# Substitutions in a nanobody against the restriction endonuclease XbaI

The target is restriction endonuclease R XbaI from Salipiger mucosus.

Target sequence: MAFAALGVSAEDATNIDLHQSISRLVYRHTGTMMEEVARHCLQRAFPGAGRALIPNTVGDSPKKFEIDCLVEDTDAIEIKWRDATTDGDHVRKEAQRVEATRDAGYTPVRLMFFEPKRPSAIRIQKNLAAHYRGVGGSYHKGDDAFRFIREQTGIDLRTILQEQPTVH

Starting nanobody: EVQLAESGGGLVEPGGSLRLSCAASGRTDSILFTGWGRQAPGKQRELVATIYNDGSTRYVDSVKGRFTISRDNAKNTVYLQMNSLKPEDTAVYYCNALWILTPDLLELSWGQGTQVTVSS

Backbone model:
């Protein structure tokens, strides 16, 4: 991304430093923004889809689970863009969310728009994927996550993102 | 909050009919859809019928042609008319609603359930 896209002149080294600081802030939030983009694609195809709370039927804490995108009366979708879980407490909570989703009558779906690279993350994600499949859900990573979006919504999200300056 | 109360369950012979009711209270103007799920013994809950604000409906294949979901907006009540009942329809039936908690957050609420038993 060039400083010209932000409308800032290159007259001052201080202005360049400010633009680099702004770029780091945008980069830090890219994962959250990309979750919102993926959810938006689903909402365009399914207007009743969105972030949602469901009851926790598995334990006491938390009392409710937040689902990244609950699609009407069919799928409960978790959307991950850049980080895979390696923390034991988060792994337990993700597994509980899958069970609570099935208890609510929804099909659990997990979309990972990347491939995990750390060995501990890979092992944990393989176990989580097996859990999703074991309860009749699905787990999609890398290209398969983009394919899921295209199949469900008709939107070619990968091509759209390749046309954006921040993803070149 | 949205609260849901089911009624109309019971014992019926195969081929018979039942009509379930789900009365909604609280923030009923925030509801996006209301529907029915069921949970048979030893099975996971499945969503069987849904009615949306625009009046459109959805059904799981196993009940299409036999079950009809409808709504009375004046009473904030959704009905499930169940015809040609089979033993495999035996389950606890739960009303649900997806409603707007905040402008960018939804919530799924469930009722307490009503038992439907289909046996000779």
């Amino acid at each position: 991304m060039a400083f010209a896209a932000l409308g800032v002149s290159a007259e001052d080294a201080t202005n360049i430093d400010l633009h680099q600081s702004i770029s780091r802030l945008v980069y830090r939030h890219t994962g959250t923004m990309m979750e919102e983009v993926a959810r938006h694609c689903l909402q365009r195809a399914f207007p009743g889809a969105g972030r949602a709370l469901i009851p926790n039927t598995v334990g006491d804490s938390p009392k409710k689970f937040e689902i990244d995108c609950l699609v009407e009366d069919t799928d409960a979708i978790e959307i991950k863009w850049r980080d895979a879980t390696t923390d034991g407490d988060h792994v337990r909570k993700e597994a509980q969310r899958v069970e609570a989703t099935r208890d609510a009558g929804y099909t659990p779906v997990r979309l990972m728009f990347f491939e995990p690279k750390r060995p501990s993350a890979i092992r944990i994600q393989k176990n989580l994927a097996a859990h999703y499949r074991g309860v009749g859900g699905s787990y999609h990573k890398g290209d398969d996550a983009f394919r899921f979006i295209r199949e469900q919504t008709g939107i070619d999200l990968r091509t759209i993102l390749q046309e954006q300056p921040t993803v070149h | 909050e949205v609260q849901l109360a089911e009624s109309g369950g019971g014992l019926v012979e195969p081929g018979g009919s039942l009509r379930l009711s789900c009365a909604a209270s609280g923030r009923t103007d925030s509801i996006l859809f209301t529907g029915w799920g069921r949970q048979a013994p030893g099975k996971q809950r499945e969503l069987v019928a849904t009615i949306y604000n625009d009046g459109s409906t959805r059904y799981v294949d196993s009940v299409k042609g036999r079950f009809t979901i409808s709504r009375d907006n004046a009473k904030n009540t959704v009905y499930l008319q169940m015809n040609s009942l089979k033993p495999e329809d035996t389950a606890v039936y739960y009303c649900n609603a997806l409603w707007i908690l905040t402008p960018d957050l939804l919530e799924l609420s469930w009722g307490q359930g009503t038992q439907v038993t289909v046996s000779s």

Every structure and outcome described here is a computed prediction, and none comes from a binding experiment.

## 1. Arginine 58 to lysine

In the binder's CDR2, Arg58 forms salt bridges with target Glu72 and Asp73. What happens when lysine supplies the positive charge?

The substitution is predicted to be strongly deleterious, so the starting design stays. The variant cannot be placed reliably on the target. Charge alone seems insufficient, perhaps because lysine lacks arginine's reach and its broad, hydrogen-bonding guanidinium group.

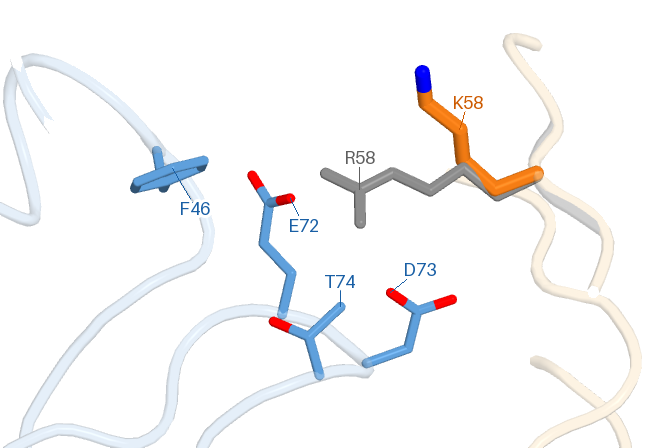
Arginine 58 (gray) to lysine (orange), overlaid on the earlier pose, with target Phe46, Glu72, Asp73 and Thr74 in blue. Here and below, any dashes link polar atoms that lie close in one sampled model; the description keeps to bonds found in a majority of the models.

## 2. Glutamate 107 to tyrosine

The binder's Glu107, in CDR3, lies against target Leu53 and Lys64 and pairs with the lysine's charge. How does a neutral aromatic residue compare?

It is far inferior by the score and is set aside. No dependable model of the complex emerges, though losing the salt bridge is a plausible cause.

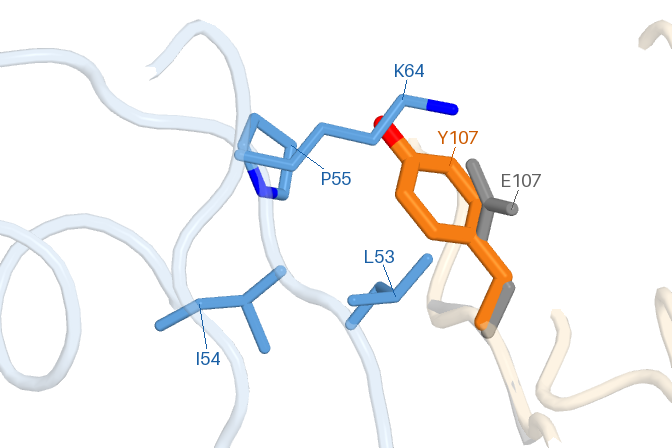
Glutamate 107 to tyrosine, overlaid on the earlier pose, with target Leu53, Ile54, Pro55 and Lys64.

## 3. Leucine 105 to glycine

Also in CDR3, Leu105 rests on target Arg51, Ala52 and Leu53. What follows from removing its side chain?

The calculation strongly disfavors this design, and leucine stays. The variant's position on the target is uncertain. Glycine probably gives up packing while making the loop more flexible.

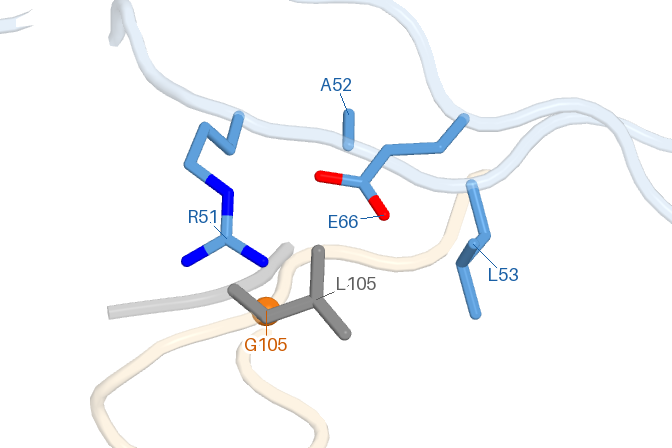
Leucine 105 to glycine, overlaid on the earlier pose, with target Arg51, Ala52, Leu53 and Glu66.

## 4. Leucine 106 to glutamine

Leu106 of CDR3 touches target Gly50 and Ala52, while its backbone hydrogen-bonds to the backbone of target Arg51 and Leu53. How does a polar side chain fare here?

This is a better predicted binder and becomes the best design so far. Gln106 keeps the backbone pairing and the Ala52 contact and adds a hydrogen bond to the backbone of target Gly48, although binder Asp104 loses its salt bridge to Arg51. A polar group may suit this spot beside a target loop better than a hydrocarbon does.

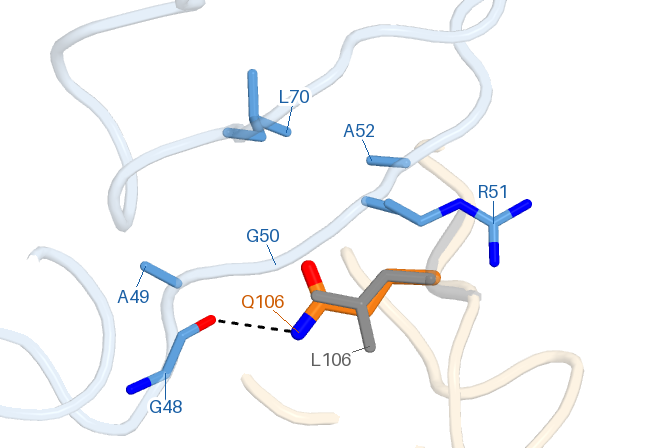
Leucine 106 to glutamine, with target Gly48 through Ala52 and Leu70.

## 5. Arginine 58 to tyrosine

Binder Arg58 pairs with the target's acidic Glu72 and Asp73. What does a ring bearing a hydroxyl do in its place?

The result is a much poorer predicted binder than the best design so far. Tyr58 only grazes Asp73, and the missing salt bridges are the likely cost.

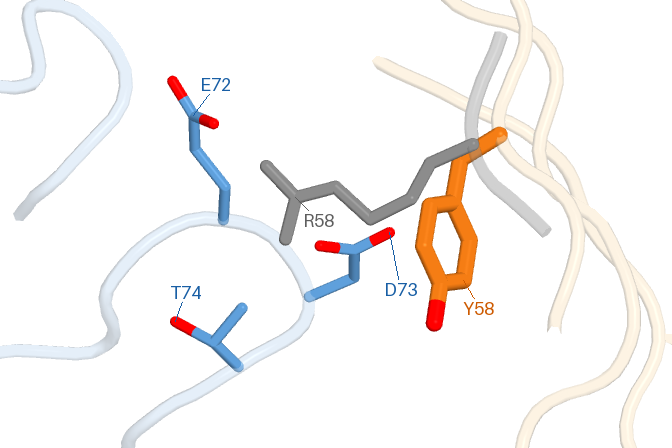
Arginine 58 to tyrosine, with target Glu72, Asp73 and Thr74.

## 6. Leucine 105 to phenylalanine

Binder Leu105 now contacts target Glu66 as well as Arg51, Ala52 and Leu53. What is the effect of a larger hydrophobic residue?

It is predicted to be strongly deleterious. Phe105 meets the same neighbors, but binder Gln44 and Asp104 lose hydrogen bonds to target Arg102 and Arg51, respectively, and binder Arg58 loses its salt bridge to target Glu72. Such scattered losses suggest that the ring shifts how the whole nanobody sits.

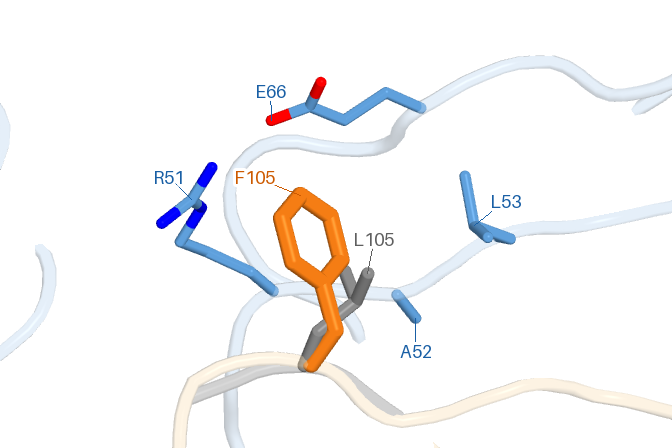
Leucine 105 to phenylalanine, with target Arg51, Ala52, Leu53 and Glu66.

## 7. Leucine 101 to phenylalanine

In CDR3, Leu101 only brushes target Leu53. What does extra bulk do at this margin?

The design is inferior by the score and is dropped. Phe101 makes no consistent contact with the target. With so little contact to lose, the interface does not explain the decline.

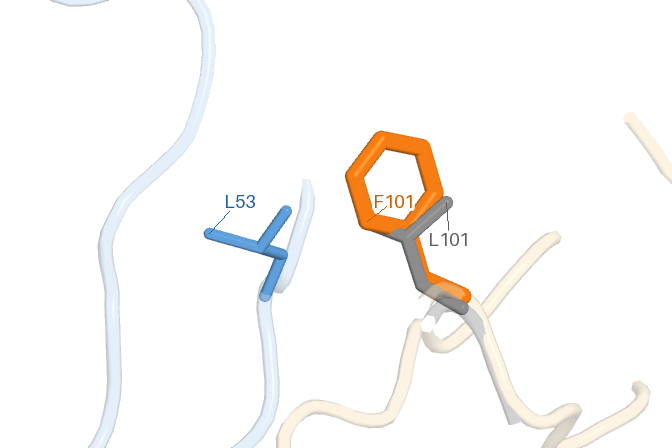
Leucine 101 to phenylalanine, with target Leu53.

## 8. Threonine 50 to aspartate

Thr50 of CDR2 sits against target Asp73 and hydrogen-bonds to it. How does a carboxylate compare with the hydroxyl?

It is heavily disfavored by the calculation. Asp50 puts a negative charge beside Asp73, so repulsion is the likely reason. Binder Phe33 and Arg58 lose interactions with target Glu72, and binder Leu47 parts from Asp73. A new contact between binder Leu108 and target Ala104 does not compensate.

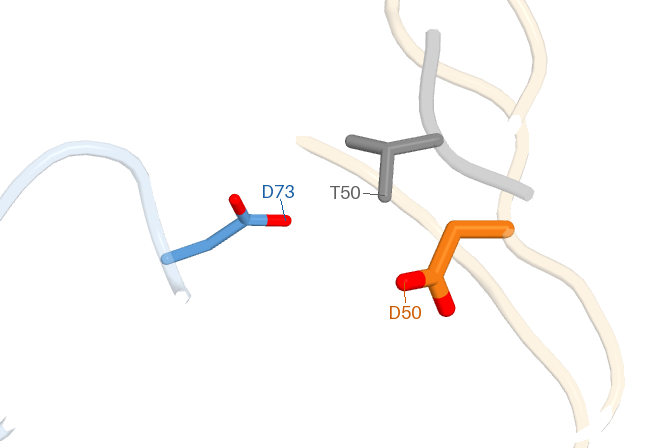
Threonine 50 to aspartate, with target Asp73.

## 9. Glutamine 106 to asparagine

Binder Gln106 hydrogen-bonds to the backbone of target Gly48 and touches Ala52. Does shortening it by one carbon matter?

The substitution is predicted to be about neutral, and glutamine is retained. Asn106 keeps the Ala52 contact and the backbone pairing but lacks the Gly48 bond. Glutamine's advantage over leucine may therefore owe more to polarity than to that particular bond.

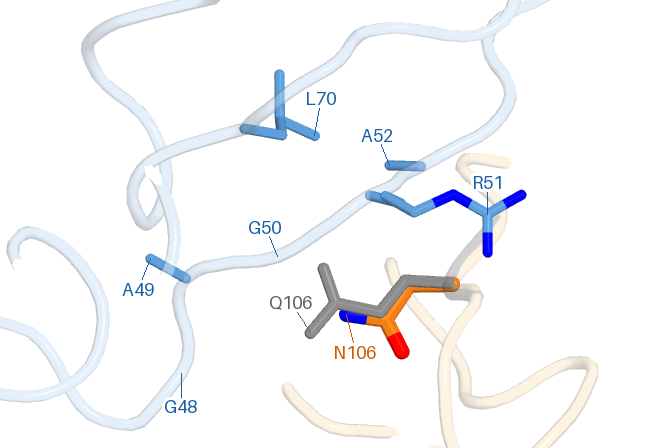
Glutamine 106 to asparagine, with target Gly48 through Ala52 and Leu70.

## 10. Glutamate 107 to isoleucine

Binder Glu107 touches both a hydrophobic target residue, Leu53, and a charged one, Lys64. How does a purely hydrophobic side chain fare?

By the score, it is far inferior. Ile107 keeps Leu53 but loses Lys64, while binder Phe33 and Leu105 separate from target Glu72 and Glu66, respectively. Together with the tyrosine result, this points to a need for the negative charge.

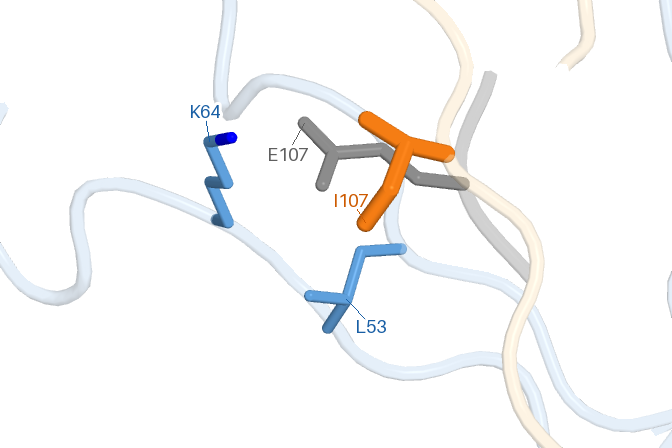
Glutamate 107 to isoleucine, with target Leu53 and Lys64.

## 11. Leucine 32 to tyrosine

In CDR1, Leu32 makes only glancing contact with target Gly48. What does a longer, aromatic side chain do here?

The calculation favors it, and Tyr32 joins Gln106 in the best design so far. The tyrosine lies against Gly48 and hydrogen-bonds to its backbone. Glycine leaves the main chain accessible, which probably lets tyrosine turn a marginal contact into a useful one.

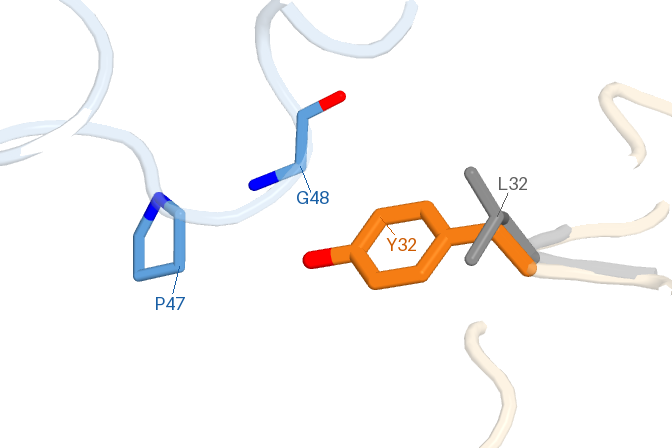
Leucine 32 to tyrosine, with target Pro47 and Gly48.

## 12. Asparagine 53 to aspartate

The binder's Asn53, in CDR2, has no lasting contact with the target. Does a negative charge here change anything?

The two designs are about level by the score, so asparagine stays. Asp53 also remains clear of the target, which probably explains why the charge is tolerated here but not at binder position 50.

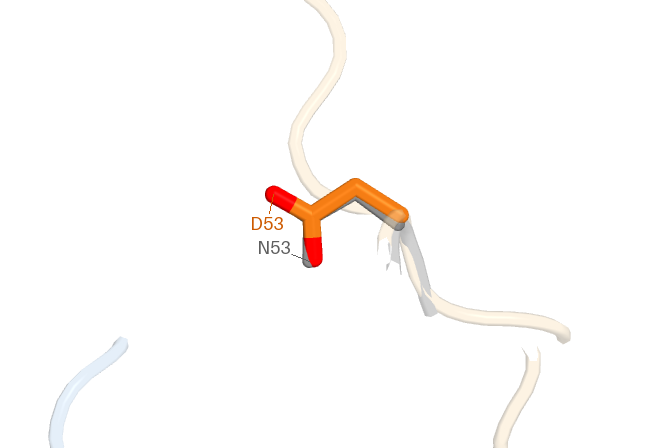
Asparagine 53 to aspartate, with no target residue near enough to be drawn.

## 13. Glutamine 106 to lysine

Binder Gln106 bonds to the target backbone at Gly48, Arg51 and Leu53 and rests on Ala52. What happens with a longer, positively charged residue?

The substitution is predicted to be beneficial, and the best design so far now carries Tyr32 and Lys106. Lysine keeps those hydrogen bonds but not the Ala52 contact, and binder Leu98 now meets target Leu70. Meanwhile, binder Tyr32 loses its hydrogen bond to Gly48, and binder Phe33 and Trp110 leave target Glu72 and Pro55, respectively. An amine may suit the loop's backbone carbonyls, but these mixed changes do not clearly explain the gain.

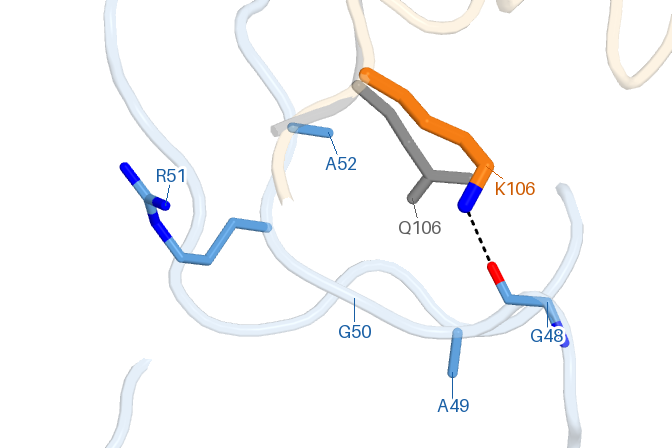
Glutamine 106 to lysine, with target Gly48 through Ala52.

## 14. Arginine 58 to leucine

Binder Arg58 now lies against target Asp73 and forms a salt bridge with it. How does an aliphatic residue compare?

This design is a much poorer predicted binder, even though binder Trp110 regains target Pro55. Leu58 scarcely reaches Asp73, and its short, nonpolar side chain presumably offers a carboxylate little.

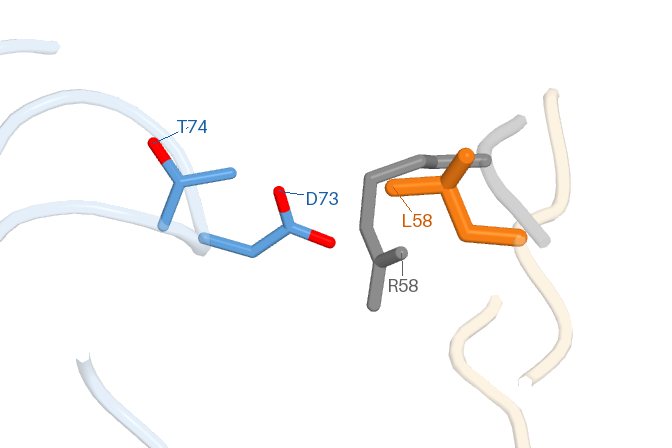
Arginine 58 to leucine, with target Asp73 and Thr74.

## 15. Leucine 105 to glycine

Binder Leu105 still covers target Arg51, Ala52, Leu53 and Glu66. How does glycine fare with Tyr32 and Lys106 in place?

The calculation again strongly disfavors it. Gly105 makes only faint contact with Arg51, although binder Phe33 returns to target Glu72. The gains elsewhere apparently cannot replace leucine's packing.

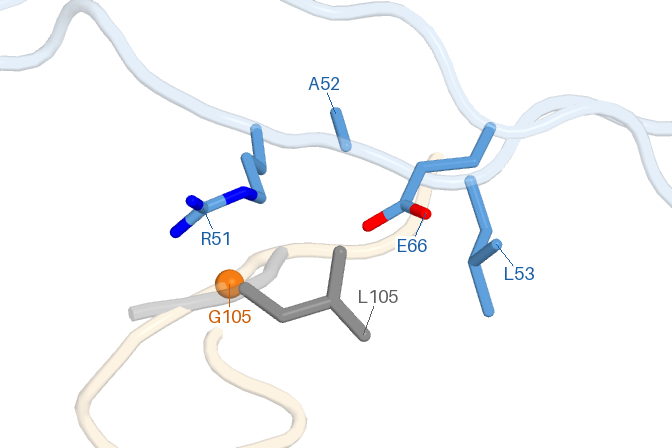
Leucine 105 to glycine, with target Arg51, Ala52, Leu53 and Glu66.

## 16. Leucine 105 to phenylalanine

On the same background, what happens when phenylalanine replaces binder Leu105 against target Arg51, Ala52, Leu53 and Glu66?

The design is inferior by the score, though by less than in design 6. Phe105 keeps the same partners and nothing is lost elsewhere, so the contacts do not explain the result. Leucine's branched shape may simply fit better than a flat ring.

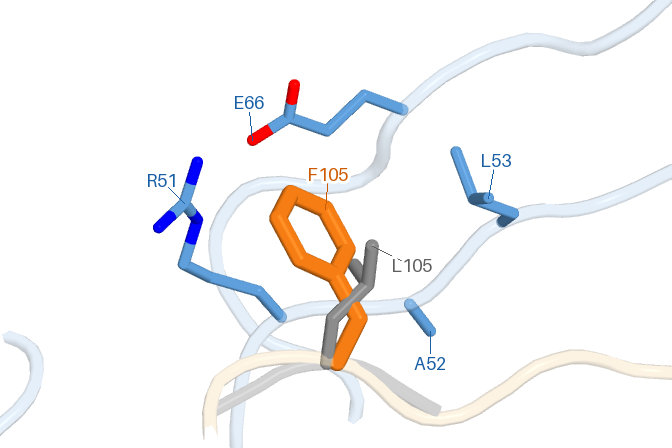
Leucine 105 to phenylalanine, with target Arg51, Ala52, Leu53 and Glu66.

## 17. Threonine 50 to tyrosine

Binder Thr50 touches and hydrogen-bonds to target Asp73. What if the hydroxyl sits on a much larger side chain?

The substitution is predicted to be strongly deleterious, and threonine stays. Tyr50 touches Asp73 without the hydrogen bond, and binder Leu47 loses contact with target Tyr106. The ring probably carries the hydroxyl past its partner.

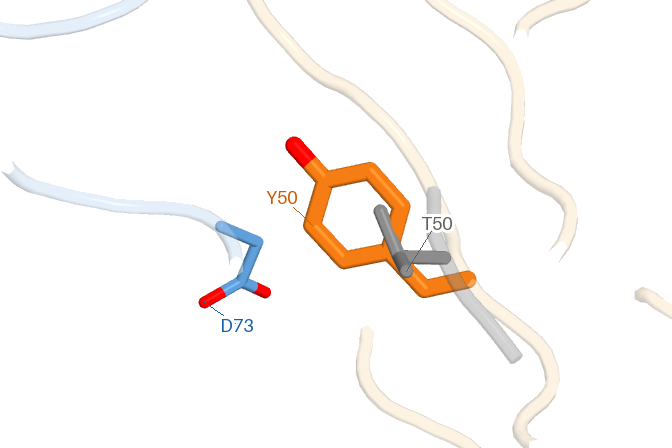
Threonine 50 to tyrosine, with target Asp73.

## The final design and what the target wants

The best design overall is design 13, which differs from the start by leucine 32 to tyrosine and leucine 106 to lysine. It is far superior to the start by the score, and its interface is predicted with confidence.

Final nanobody: EVQLAESGGGLVEPGGSLRLSCAASGRTDSIYFTGWGRQAPGKQRELVATIYNDGSTRYVDSVKGRFTISRDNAKNTVYLQMNSLKPEDTAVYYCNALWILTPDLKELSWGQGTQVTVSS

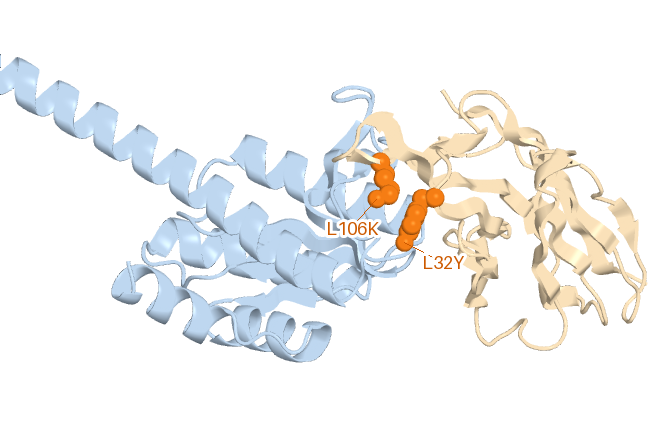
The final complex, with the target in pale blue, the binder in pale orange and the binder's Tyr32 and Lys106 side chains as orange spheres.

The predictions favor a CDR3 whose backbone, at positions 106 and 108, pairs with target Arg51 and Leu53. Along this stretch they favor a medium-sized hydrophobic leucine at binder position 105 and a glutamate at 107 facing target Lys64. Near target Gly48, they prefer tyrosine at binder position 32 and a polar residue at 106, with lysine the best of those tried.

The other anchor is target Asp73, where the calculation favors the small hydroxyl side chain of binder Thr50 and the guanidinium of Arg58. Binder Phe33, Leu47 and Tyr52 also surround this aspartate, and the framework residues Gln44 and Trp110 meet a target helix at Arg102 and Ala104, but their preferences are untested.

The predictions argue against replacing binder Arg58, even with lysine, and against an acidic or bulky residue at binder position 50. They also disfavor removing the charge at 107, glycine or phenylalanine at 105, and phenylalanine at 101.